# Side-chain swaps in an antibody against the spectrin PH domain

A surface that mixes acidic, basic and nonpolar side chains poses a chemical problem: a binder must cover the oily patches without burying charges that lack partners. Here that surface belongs to the PH domain of human spectrin beta chain, non-erythrocytic 1, and the binder is an antibody Fv.

Target: SAQMEGFLNRKHEWEAHNKKASSRSWHNVYCVINNQEMGFYKDAKTAASGIPYHSEVPVSLKEAVCEVALDYKKKKHVFKLRLNDGNEYLFQAKDDEEMNTWIQAISSAIS

Starting design: VH: QVQLVQSGAEVKKPGSSVKVSCKASGGIFILFRHSWVRQAPGQGLEWMGSIILLRDKTNYAQKFQGRVTITADESTSTAYMELSSLRSEDTAVYYCARMANMALGHWGQGTLVTVSS VL: DIQMTQSPSSVSASVGDRVTITCRASQGIISYLNWYQQKPGKAPKLLIYAASLLTSGVPSRFSGSGSGTDFTLTISSLQPEDFATYYCQQYSYIITFGQGTKVEIK

All structures are predicted, and every judgment of binding is computed from them rather than measured. Numbering is sequential along each chain, and antibody residues are marked heavy or light. Each candidate is compared with its parent, the best design so far.

## Heavy F32W and R55G

With heavy F32W and R55G, predicted affinity decreases. In the parent, heavy Phe32 rests on target Val65, while heavy Arg55 lies against target Trp14, pairs with Glu88 and hydrogen-bonds to Asn18 and Gly86. Glycine has no side chain to do this, but the candidate cannot be placed reliably, and either swap could be responsible.

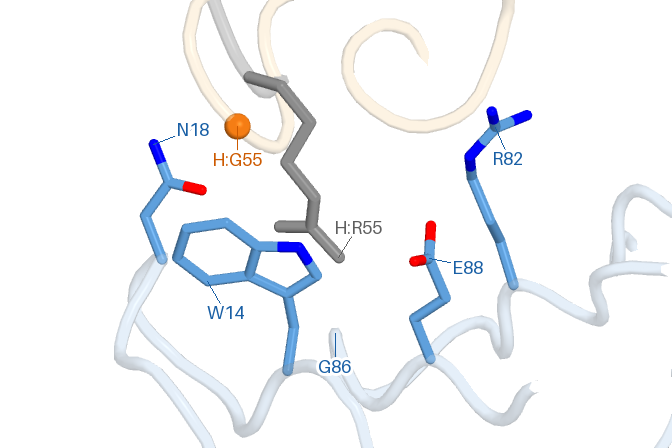
Heavy R55G, old side chain in gray and new residue in orange, with target Trp14, Asn18, Arg82, Gly86 and Glu88 in blue. Only one of the repeated predictions is pictured each time, with dashes for its possible hydrogen bonds; some don't hold up in repeat predictions, and the text doesn't count them.

## Heavy L54E and A100F

Heavy L54E with A100F is expected to give a stronger binder. Heavy Leu54 contacts target Asn18 and Arg82; glutamate instead lies against His17 and hydrogen-bonds to it through backbone and side chain. Heavy Phe100 reaches target Ser107, where alanine makes no steady contact. Nearby, heavy Asn101 trades its hydrogen bond to target Ser107 for one to the Val68 backbone. Polar pairing and added reach may both help, and both swaps are carried forward.

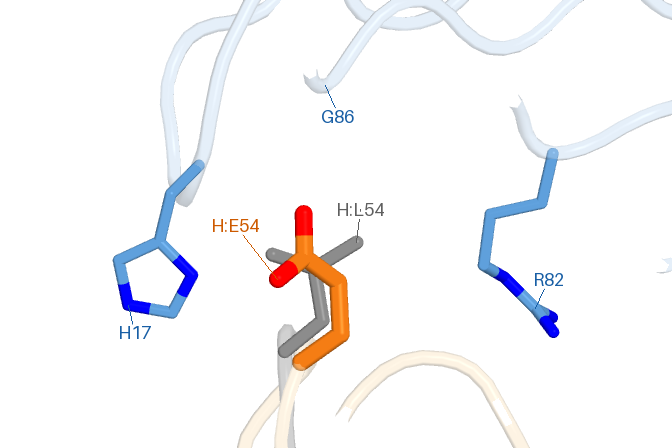
Heavy L54E with target His17, Arg82 and Gly86.

## Light Y32L and Y91W

Predicted affinity falls sharply with light Y32L and Y91W. Both parental tyrosines cover target Leu70, and light Tyr91 also meets Val68. No dependable complex emerges, which suggests that this nonpolar patch is sensitive to side-chain shape.

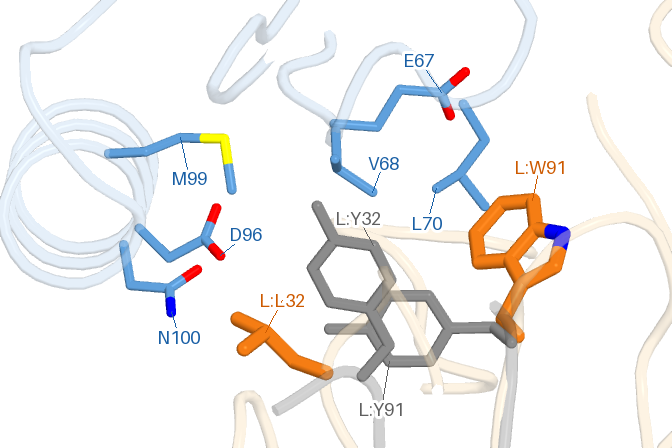
Light Y32L and Y91W, overlaid on the parent's pose, with target Val68, Leu70 and Met99.

## Heavy R55L and K57R

The candidate carrying heavy R55L and K57R is expected to be a much weaker binder. In the parent, heavy Arg55 and Lys57 form salt bridges with target Glu88 and Asp71, respectively. Leucine removes one charge and arginine reshapes the other, though the uncertain model cannot show which matters more.

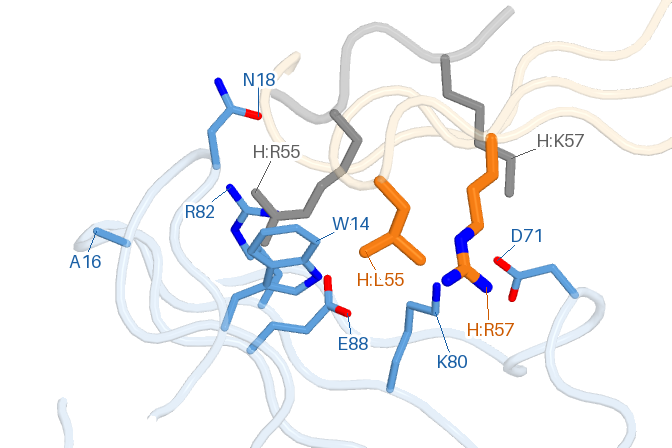
Heavy R55L and K57R with target Trp14, Asp71 and Glu88.

## Heavy I28T and light I30G

Predicted affinity increases with heavy I28T and light I30G. Heavy Ile28 merely rests against target Glu63 and Asn84, whereas threonine hydrogen-bonds to both. Light Ile30 only grazes target Asp96, and glycine makes no lasting contact. A hydroxyl suited to two polar neighbours is the likely explanation, although neither swap is tested alone. This candidate becomes the parent.

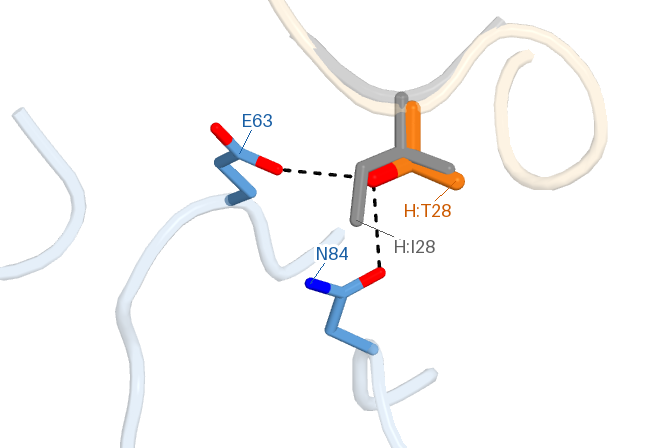
Heavy I28T with target Glu63 and Asn84.

## Heavy D56R and light Y49S

Heavy D56R and light Y49S leave predicted affinity essentially unchanged. The original residues only brush target Asn18 and Gln104, respectively, and neither replacement holds a contact. Both positions appear peripheral, and the parent is retained.

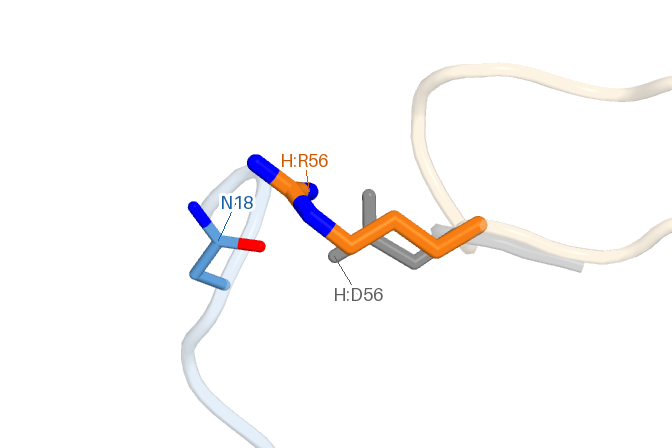
Heavy D56R with target Asn18.

## Heavy L31D and light L53S

A much weaker binder is expected from heavy L31D and light L53S. Heavy Leu31 makes a backbone hydrogen bond to target Arg82 and leans on Asn84, while light Leu53 covers target Gln104. The candidate's placement is unresolved, but small polar groups may fail to replace the leucines' packing.

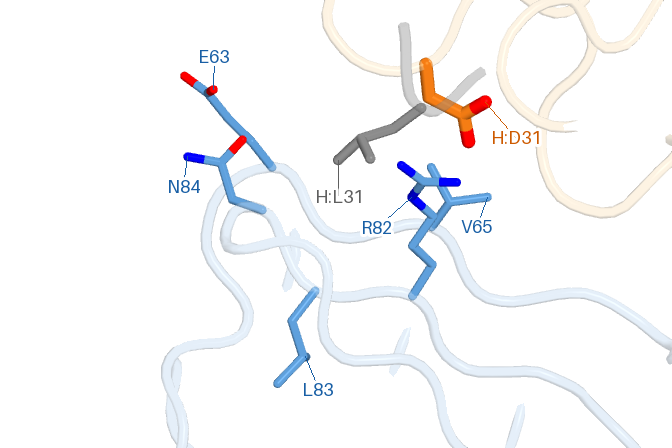
Heavy L31D with target Glu63, Arg82 and Asn84.

## Heavy T28S and R33N

Heavy T28S and R33N bring a large decrease in predicted affinity. Serine retains the hydroxyl that heavy Thr28 offers target Glu63 and Asn84, but neutral asparagine cannot reproduce the salt bridge from heavy Arg33 to target Glu67. The lost charge is the likelier cause, although no trustworthy structure confirms it.

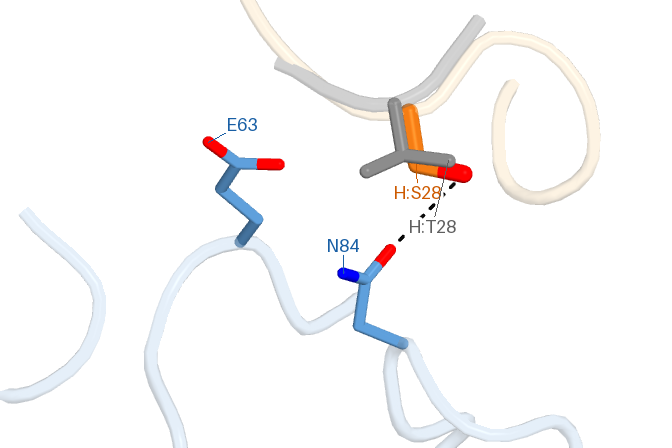
Heavy T28S with target Glu63 and Asn84.

## Heavy D56T and F100Q

Combining heavy D56T and F100Q lowers predicted affinity. Threonine gives up only a marginal contact with target Asn18, while glutamine loses the ring's packing against Ser107. Since heavy position 56 appears to tolerate arginine, suspicion falls on the missing ring.

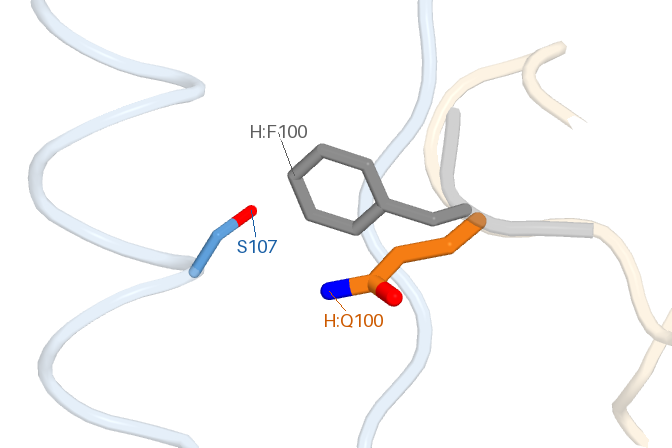
Heavy F100Q with target Ser107.

## Heavy I52N and E54Y

With heavy I52N and E54Y, the antibody is expected to be a weaker binder. Heavy Asn52 loses isoleucine's faint contact with target Arg82. Heavy Tyr54 reaches target Arg82 and Gly86 but lacks glutamate's side-chain hydrogen bond to His17. The bridge from heavy Lys57 to target Asp71 also disappears, and these losses may outweigh the gains.

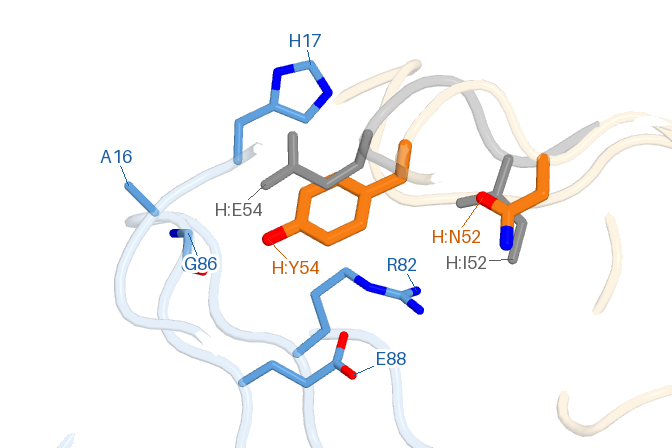
Heavy E54Y and I52N with target His17, Arg82 and Gly86.

## Heavy I30T and E54Y

Predicted affinity drops steeply when heavy I30T accompanies E54Y. Heavy Thr30 loses a glancing contact with target His17, and heavy Tyr54 leaves that histidine to hydrogen-bond with target Glu67 and Arg82. Heavy Lys57 again loses its salt bridge, suggesting that tyrosine disturbs the loop in both candidates.

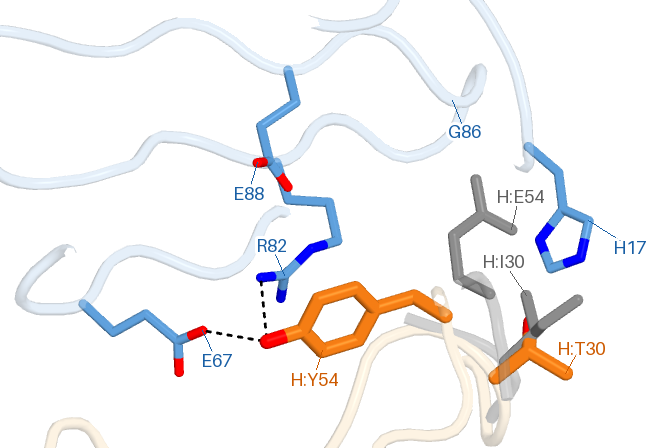
Heavy E54Y and I30T with target His17, Glu67 and Arg82.

## Heavy E54L and F100I

Heavy E54L and F100I decrease predicted affinity. Heavy Leu54 still touches target His17, but without the hydrogen bonds. Heavy Ile100 loses target Ser107, and heavy Asn101 shifts its hydrogen bond from target Val68 back to Ser107. Hydrophobic character alone seems a poor substitute for the parental pair.

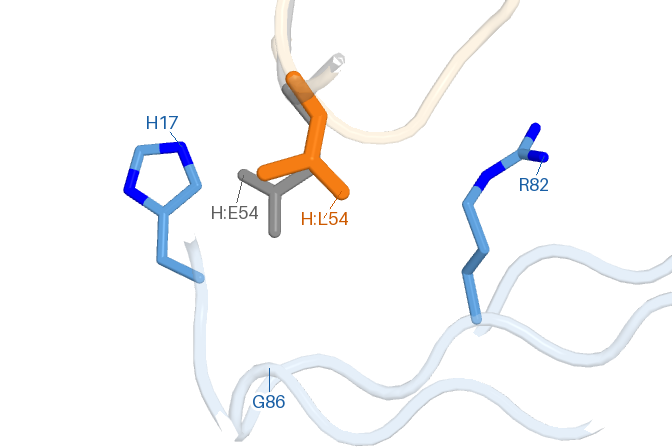
Heavy E54L with target His17, Arg82 and Gly86.

## Heavy F32L and K57N

A weaker binder is predicted for heavy F32L with K57N. Leucine preserves phenylalanine's contact with target Val65, whereas asparagine loses lysine's salt bridge to Asp71. That points toward the missing charge, though heavy Leu31 and Glu54 also lose contacts.

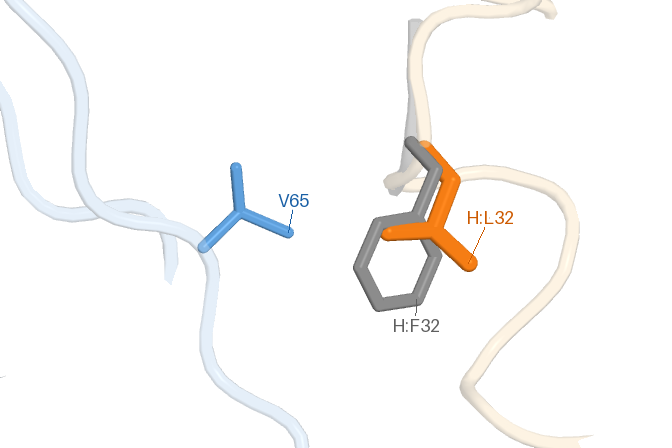
Heavy F32L with target Val65.

## Heavy L31W and light Y91N

Heavy L31W and light Y91N greatly reduce predicted affinity. In the parent, heavy Leu31 sits by target Arg82 and Asn84, and light Tyr91 covers target Val68. Tryptophan may crowd the first site and asparagine may underfill the second, but the modelled arrangement is too uncertain to tell.

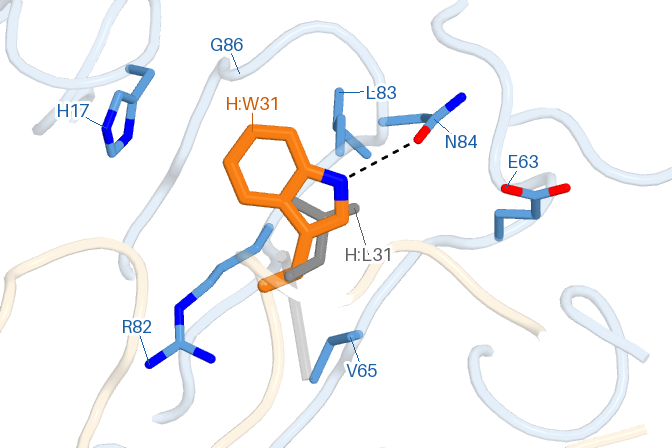
Heavy L31W with target Val65, Arg82 and Asn84.

## Heavy I30H and I52E

The candidate with heavy I30H and I52E is expected to be a stronger binder. The isoleucines only skim target His17 and Arg82, respectively. Heavy His30 holds no steady contact, but heavy Glu52 forms a salt bridge with target Arg82, which neutral asparagine cannot do. This pairing plausibly outweighs new like-charge approaches, including those to target Glu67 and Asp71. Both swaps are kept.

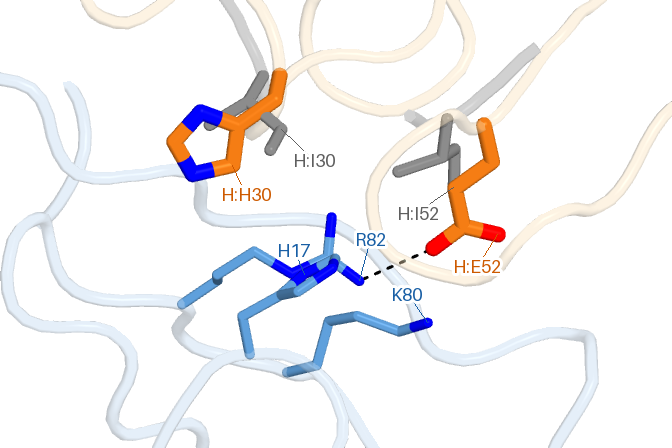
Heavy I52E and I30H with target His17, Lys80 and Arg82.

## Heavy L31R and light L53S

Predicted affinity is far lower with heavy L31R and light L53S. Heavy Leu31 now lies against target Arg82, where arginine could be repelled, and light Leu53 covers target Asn100 and Gln104. No reliable arrangement is found. Light L53S also accompanies the earlier drop with heavy L31D, so it could explain both.

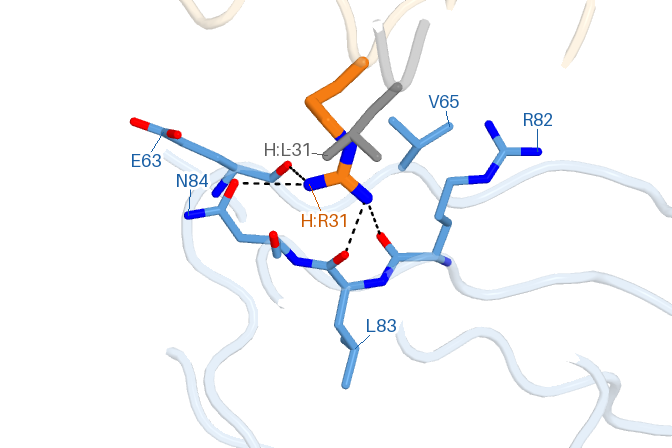
Heavy L31R with target Glu63, Arg82 and Asn84.

## The resulting design

The best design overall carries heavy I28T, I30H, I52E, L54E and A100F, plus light I30G. It is expected to be a much stronger binder than the start, and its interface is modelled with moderate confidence.

Final design: VH: QVQLVQSGAEVKKPGSSVKVSCKASGGTFHLFRHSWVRQAPGQGLEWMGSIELERDKTNYAQKFQGRVTITADESTSTAYMELSSLRSEDTAVYYCARMFNMALGHWGQGTLVTVSS VL: DIQMTQSPSSVSASVGDRVTITCRASQGIGSYLNWYQQKPGKAPKLLIYAASLLTSGVPSRFSGSGSGTDFTLTISSLQPEDFATYYCQQYSYIITFGQGTKVEIK

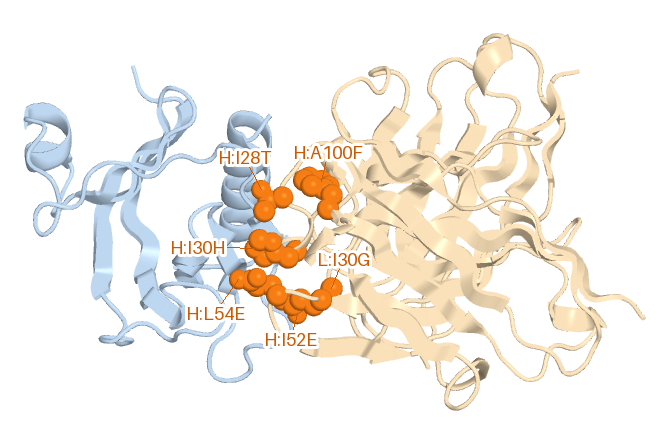
The final complex, with the target pale blue, the binder pale orange and side chains that differ from the start as orange spheres.

## What this target wants

Because the swaps come in pairs, preferences at single positions are inferences. The predictions favor complementary charges: heavy Arg33, Glu52, Arg55 and Lys57 opposite target Glu67, Arg82, Glu88 and Asp71, respectively. They also favor hydrogen-bonding side chains, with heavy Thr28 beside target Glu63 and Asn84, and heavy Glu54 beside target His17.

For packing, they favor light Tyr32 and Tyr91 over the target's Val68 and Leu70 patch, heavy Phe32 on target Val65, heavy Phe100 on target Ser107, and leucines at heavy 31 and light 53. Heavy Asn101 and Met102 also contact the target but are untested.

The changes to avoid are those that accompany lower predicted affinity: removing salt-bridge charges, placing tyrosine or leucine at heavy 54, reshaping the contacting aromatic residues, and exchanging the packing leucines for polar, charged or bulky side chains.